A nanobody against a Paraburkholderia monooxygenase family protein

The surface our nanobody covers is mostly helical, with hydrophobic side chains lying among arginines and small polar residues. It belongs to the target, an antibiotic biosynthesis monooxygenase family protein from Paraburkholderia.

Target sequence: MIEMATFEVMAGEAERFEAVFGAVGRLLASSRGHAGHRLLRDMNDCGRFVLIVDWRDGGGGAASFRDSGRLAQVRALLEPFHRLSPSLTFFSDVDTAADTAGLSPWKSHCAD

Starting nanobody: QVQLQESGGGLVQAGGSLRLSCAASGRTDEHDLIGWFRQAPGKEREFVATVIWDIDYDVYADFVKGRFTLSRDNAKNMVYLQMNSLKPEDTAVYYCGAFHVRPDDPGGLPYDYWGQGTQVTVSS

A model of the two together, with the target as the first chain:
Amino acid sequence: MIEMATFEVMAGEAERFEAVFGAVGRLLASSRGHAGHRLLRDMNDCGRFVLIVDWRDGGGGAASFRDSGRLAQVRALLEPFHRLSPSLTFFSDVDTAADTAGLSPWKSHCAD
Amino acid sequence: QVQLQESGGGLVQAGGSLRLSCAASGRTDEHDLIGWFRQAPGKEREFVATVIWDIDYDVYADFVKGRFTLSRDNAKNMVYLQMNSLKPEDTAVYYCGAFHVRPDDPGGLPYDYWGQGTQVTVSS
């Protein structure tokens, strides 16, 4: 499962935000089910950042991260930099017709 | 391995102050992120305050802002939590925690290193 967080950082705070994110990255990397993460900066909006976290266990690691108090810790670390509240979006892989064998159908995530 | 030992808890009346100490023996640059958490009976452990040691950056949970202050003594590997204007709802066991990842360790221990906790009791 992929978790995507979008941050809108206040003018002049981007470099400090990146420095503090070093500690956030350590909290993420030490979490159960973490399979990787990337912090991306928008090339056209230098105050916009996107964090992508890969959770290998279908989101159980993301739930454990929240329940361990680490999410509250991360929010406190990043809160002084926000111009707007961060947005969160969760993704699952979209199966292709060639890869349907042994995979769950997507219908349960998006009710028609 | 870092070892954490909390001290300074006790009984205090509402409006009073306590200073908690966390001795972080064996702390290295890998243990840069140190935090205080608390747990009341029947409740989950909740975030109180944390510091990023090497950039001297402190943050606090909203419910303690303006009342609690972190400080540290680098020579002694000590982190302190000064707790002022204490309220009965601050009653809990307070834990010091350290967090790290070793990128060059194939067994990469996910870690929360915790002390034994120190009881803080605030009477009304």
């Amino acid at each position: 499962m992929i978790e995507m967080a979008t941050f809108e950082v206040m003018a002049g705070e981007a470099e400090r935000f990146e420095a503090v994110f070093g500690a956030v990255g350590r909290l993420l990397a030490s979490s159960r089910g973490h399979a990787g993460h990337r912090l991306l900066r928008d090339m056209n909006d230098c105050g916009r950042f996107v964090l992508i976290v890969d959770w290998r266990d279908g989101g159980g690691g993301a739930a454990s991260f929240r329940d361990s108090g680490r999410l509250a810790q991360v929010r406190a670390l990043l809160e002084p930099f926000h111009r707007l509240s961060p947005s969160l979006t969760f993704f699952s892989d979209v199966d292709t017709a060639a890869d349907t064998a042994g995979l769950s159908p997507w219908k349960s995530h998006c009710a028609d | 391995q870092v070892q954490l030992q909390e001290s300074g808890g006790g009984l205090v009346q509402a409006g009073g102050s306590l200073r908690l100490s966390c001795a972080a023996s064996g702390r290295t640059d890998e243990h840069d992120l140190i935090g205080w958490f608390r747990q009341a009976p029947g409740k989950e452990r909740e975030f109180v305050a944390t510091v990023i040691w090497d950039i001297d950056y402190d943050v606090y949970a909203d419910f303690v802002k303006g009342r609690f202050t972190l400080s540290r003594d680098n020579a002694k590997n000590m982190v302190y939590l000064q707790m002022n204007s204490l309220k009965p709802e601050d009653t809990a066991v307070y834990y010091c925690g350290a967090f790290h990842v070793r990128p060059d360790d194939p067994g990469g221990l996910p870690y929360d290193y915790w002390g034994q906790g120190t009881q803080v009791t605030v009477s009304s």

All the structures and binding effects here are computed, and none is measured. Numbering runs sequentially along each chain, without an antibody scheme. Substitutions are always in the binder, and each step is built on and compared with the running best.

Step 1. We begin with D32E/F99L/Y111V. In CDR1, D32 forms a salt bridge with target R26; in CDR3, F99 rests on target L27 and Y111 grazes S30. The variant is predicted to bind better and becomes the running best. L99 packs on both R26 and L27, while E32 only brushes R26 and V111 has no steady contact. Leucine may fit here more comfortably than a ring, though we cannot separate the three effects.

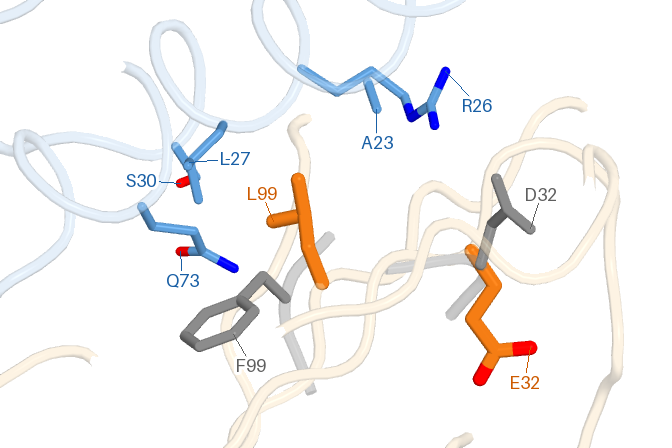
F99L and D32E near target R26 and L27, with old side chains gray, new ones orange and target residues blue. Only one of the repeated predictions is pictured each time, with dashes for its possible hydrogen bonds; the text follows the consensus of the predictions, so the two can differ.

Step 2. Next comes T50I/P110L/D112Y. T50 in CDR2 hydrogen-bonds to target Q73 and packs on Q73 and L77. In CDR3, P110 lies against target R26, A29 and S30, and D112 pairs with R70. The predicted effect is strongly negative, and no reliable pose emerges. Isoleucine cannot make that hydrogen bond, nor tyrosine that salt bridge, and either loss could matter.

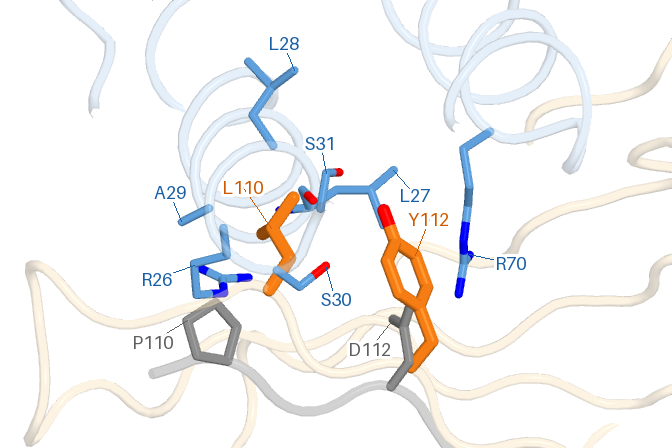
P110L and D112Y laid onto the earlier pose, near target A29, S30 and R70.

Step 3. Y57A changes a CDR2 tyrosine that packs on target V20, L77 and F81 and hydrogen-bonds to the L77 backbone. This design is predicted to bind far worse. Its placement becomes uncertain, probably because a methyl group can neither cover that hydrophobic patch nor supply the hydrogen bond.

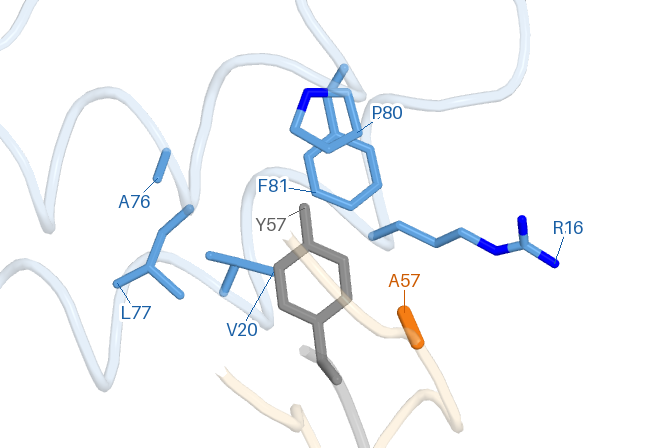
Y57A beside target V20, L77 and F81.

Step 4. G35N/Y57T/V101F changes the same tyrosine, along with G35 in CDR1 and V101 in CDR3, which lack steady contacts in the running best. Predicted binding is much worse. N35 gains a hydrogen bond to target Q73, binder K65 pairs with target E79, and F101 grazes R26. But T57 only skims target R16 and V20, while binder T50 and I52 lose packing. The new polar contacts apparently cannot make up for a loosened CDR2.

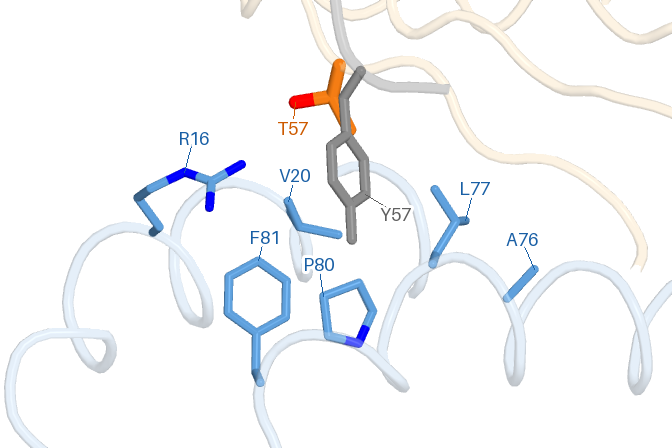
Y57T beside target R16, V20 and L77.

Step 5. With G35I/Y57M/P110D, we alter the noncontacting glycine, the tyrosine on the target's hydrophobic patch, and the proline against target A29 and S30. The predicted effect is large and negative, leaving no dependable pose. Methionine is hydrophobic but lacks the ring and hydroxyl, which may matter, although the other substitutions could also be responsible.

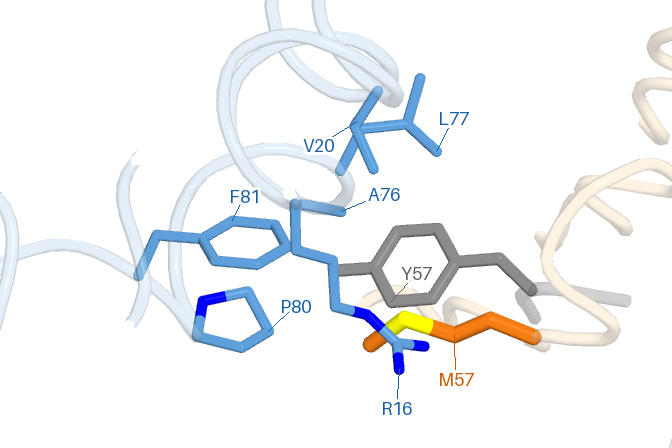
Y57M laid onto the earlier pose, near target V20, L77 and F81.

Step 6. Now take L33E/A98S/P110H. L33 in CDR1 packs on target L27, A98 in CDR3 has no steady contact, and P110 meets target R26, A29 and S30. The variant is predicted to bind much worse, and the model cannot place it with confidence. Burying a carboxylate against leucine is one plausible cost.

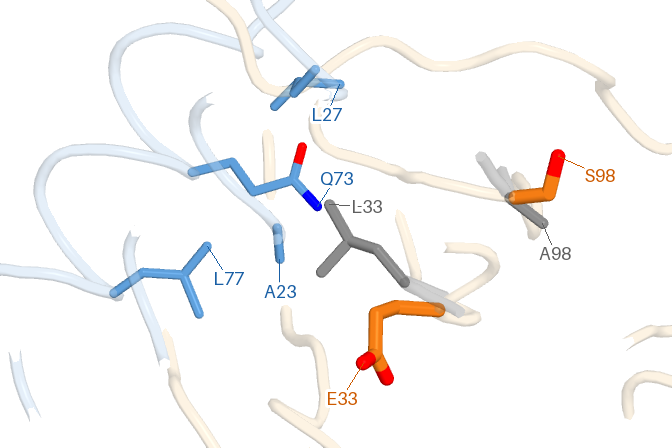
L33E and A98S laid onto the earlier pose, near target A23, L27 and L77.

Step 7. L33Y changes only the leucine that touches target L27. The predicted effect is sharply negative. There is no trustworthy pose to inspect, but the space may be too tight for an aromatic ring.

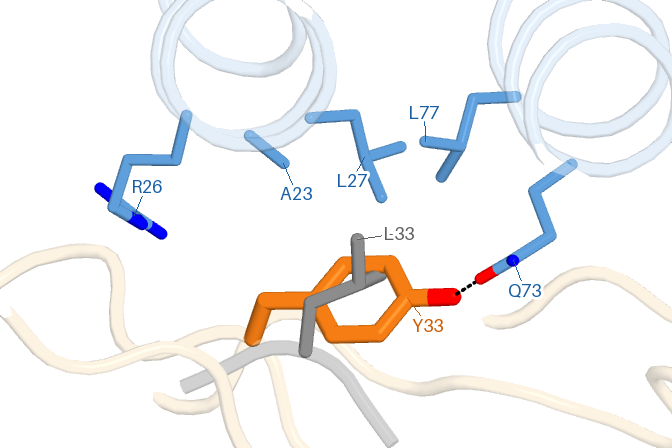
L33Y beside target A23, L27 and L77.

Step 8. In I55L/L109R, the CDR2 isoleucine packs on target V20, while the CDR3 leucine has no steady partner. The pair is predicted to bind better, so we carry both forward. L55 reaches target A19 as well as V20, and R109 lightly touches A29. Broader hydrophobic coverage could explain the gain, as could a more polar residue at the edge; neither is tested alone.

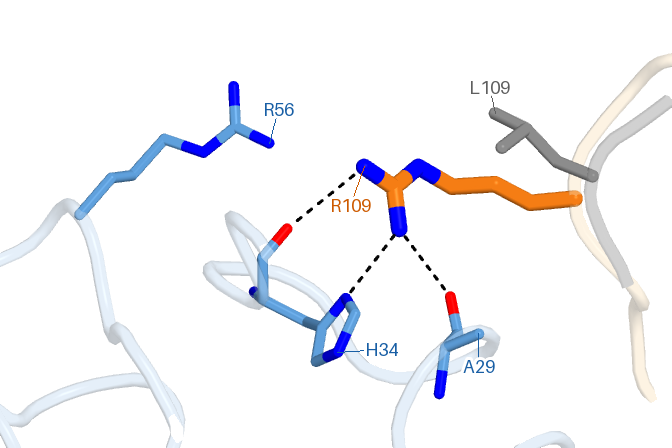
L109R near target A29, H34 and R56.

Step 9. Y57D/L99I replaces the tyrosine on target V20, L77 and F81 and the leucine on target R26 and L27. Here the prediction is for far worse binding. The nanobody adopts a different pose, with D57 pairing with target R26 and I99 lying on A72, Q73 and A76. A charge probably suits the hydrophobic patch poorly, and the new salt bridge comes with the loss of the original fit.

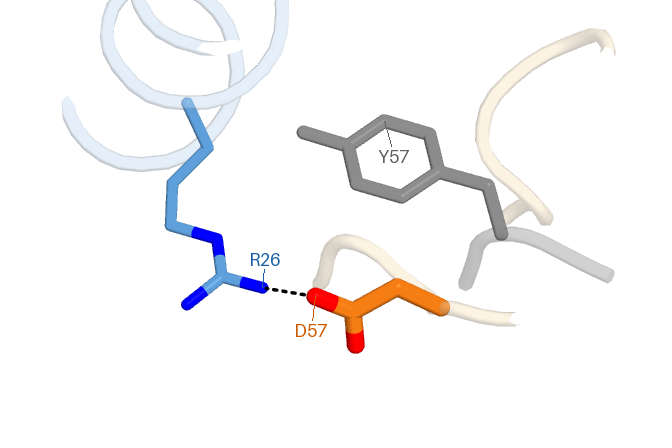
Y57D near target R26, with the old binder laid onto the new pose.

Step 10. L33R changes a leucine that now touches both target L27 and L77. The predicted effect is heavily negative, with no convincing pose. A long, charged side chain seems ill suited to a place between leucines.

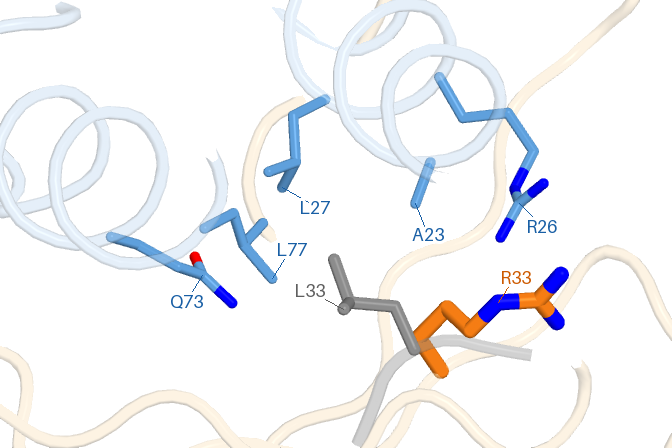
L33R laid onto the earlier pose, near target R26, L27 and L77.

Step 11. Y57I/D112E changes the tyrosine on the target's hydrophobic patch and the aspartate paired with target R70. This combination is predicted to bind far worse. E112 keeps the salt bridge and binder L33 gains target A23, but I57 packs only on R16. That points to the missing tyrosine as the likelier cause and suggests hydrophobicity alone is insufficient there.

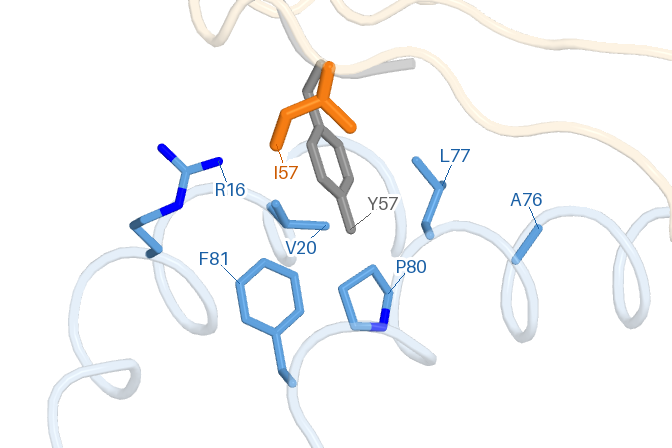
Y57I beside target R16, V20 and F81.

Step 12. I52Y/V59I takes us elsewhere in CDR2, where I52 sits on target V20, A23 and L77, and V59 on A76 and L77. Predicted binding falls steeply, and the pose is unresolved. Both replacements are larger, so they may crowd a surface that is already closely packed.

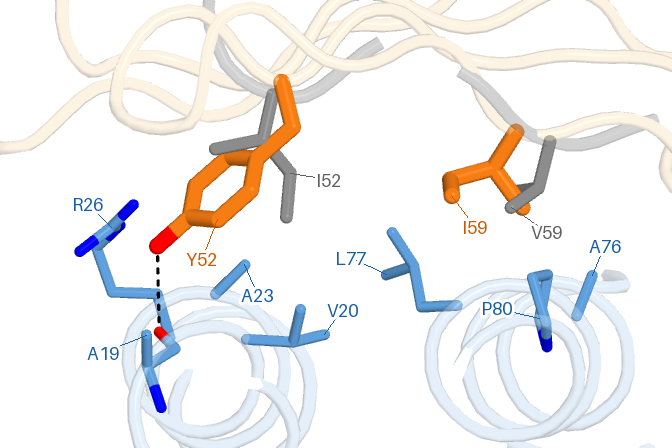
I52Y and V59I near target V20, A23, A76 and L77.

Step 13. L33I/P110G replaces the leucine on target L27 and L77 and the proline on target R26 and A29. The predicted effect is neutral, and the running best stays. I33 packs on target A23 and L27, while G110 just brushes S30. Isoleucine seems to preserve the needed size and hydrophobicity, and the proline appears dispensable, at least in this pairing.

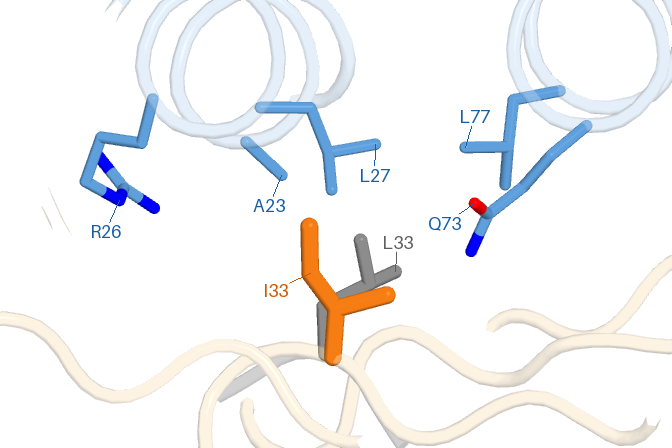
L33I beside target A23, L27 and L77.

Step 14. Consider E32Q/I52Q. E32 makes only glancing contact with target R26, whereas I52 packs on V20, A23 and L77. The result is predicted to bind much worse and has no well-defined pose. A polar amide on that hydrophobic surface is a likely cost, though the lost negative charge may contribute.

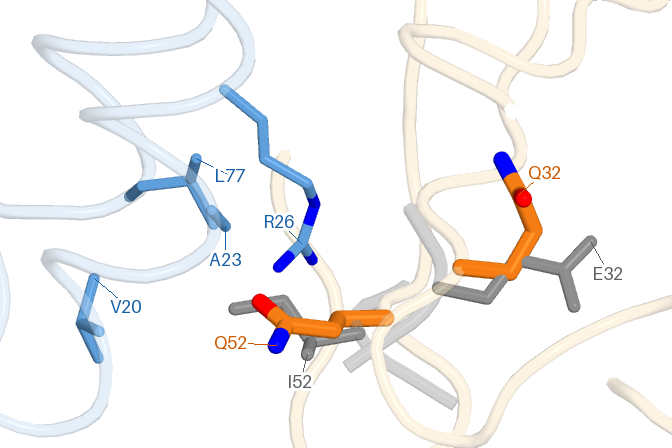
I52Q and E32Q near target V20, A23, R26 and L77.

Step 15. L33A/L55M/R109L changes the residues touching target L27 and L77, A19 and V20, and, faintly, A29. The predicted effect is strongly negative, without a credible pose. Alanine may be too small to fill the leucine's place, but this step cannot apportion the loss.

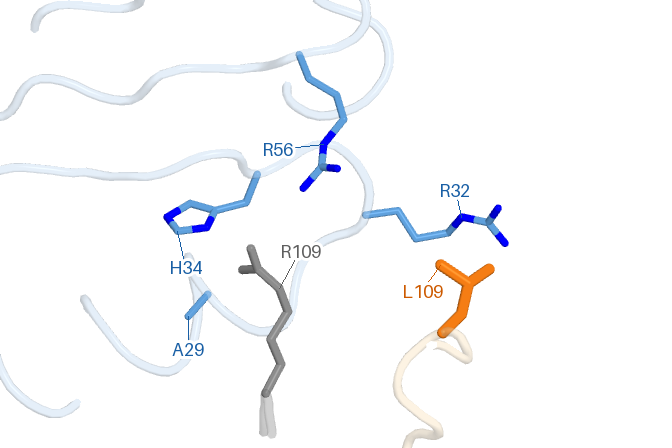
R109L laid onto the earlier pose, near target A29 and R56.

Step 16. H100G removes a CDR3 side chain that has no steady target contact. The design is predicted to bind better and becomes the running best. The G100 backbone hydrogen-bonds to target R26. Binder R102 now packs on R26 despite their like charges, L99 loses its contact there, and D112 adds a hydrogen bond to target S30. Glycine may let the loop settle into a closer fit.

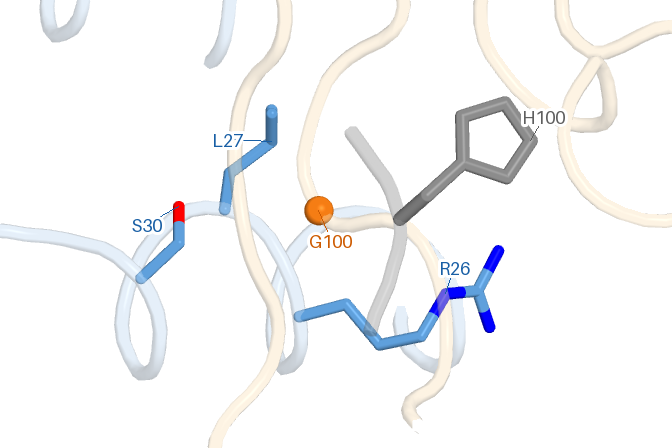
H100G near target R26, L27 and S30, with the old binder laid onto the new pose.

The best design overall carries D32E/I55L/F99L/H100G/L109R/Y111V. It is predicted to bind far better than the start, with a confidently modelled interface.

Final nanobody: QVQLQESGGGLVQAGGSLRLSCAASGRTDEHELIGWFRQAPGKEREFVATVIWDLDYDVYADFVKGRFTLSRDNAKNMVYLQMNSLKPEDTAVYYCGALGVRPDDPGGRPVDYWGQGTQVTVSS

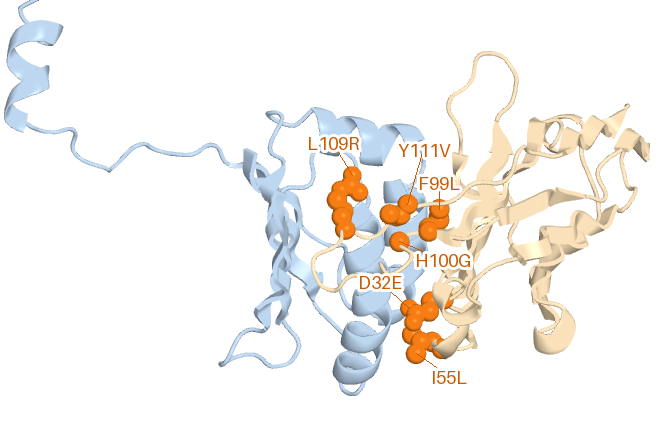
The final complex, with the target pale blue, the binder pale orange and side chains that differ from the start as orange spheres.

So what does this target want? The predictions favor close hydrophobic packing over target V20, A23, L27 and L77. Binder position 57 calls for tyrosine, with a ring for packing and a hydroxyl for the target backbone; every variant replacing it is predicted to bind far worse. Position 33 favors a medium aliphatic side chain, leucine or isoleucine. Binder I52, L55, V59 and L99 extend this packing, while framework F37 and F47 flank target Q73.

Around that core, the favored design keeps binder T50 hydrogen-bonded to target Q73, the acidic E32 and D112 paired with target R26 and R70, and R109 hydrogen-bonded to the target A29 backbone. Most of these roles are not tested singly, but the predicted benefit of glycine at binder position 100 is. The predictions argue against charge or a large change in size at binder position 33, against giving up the tyrosine at 57 and, less firmly, against bulk or polarity at 52.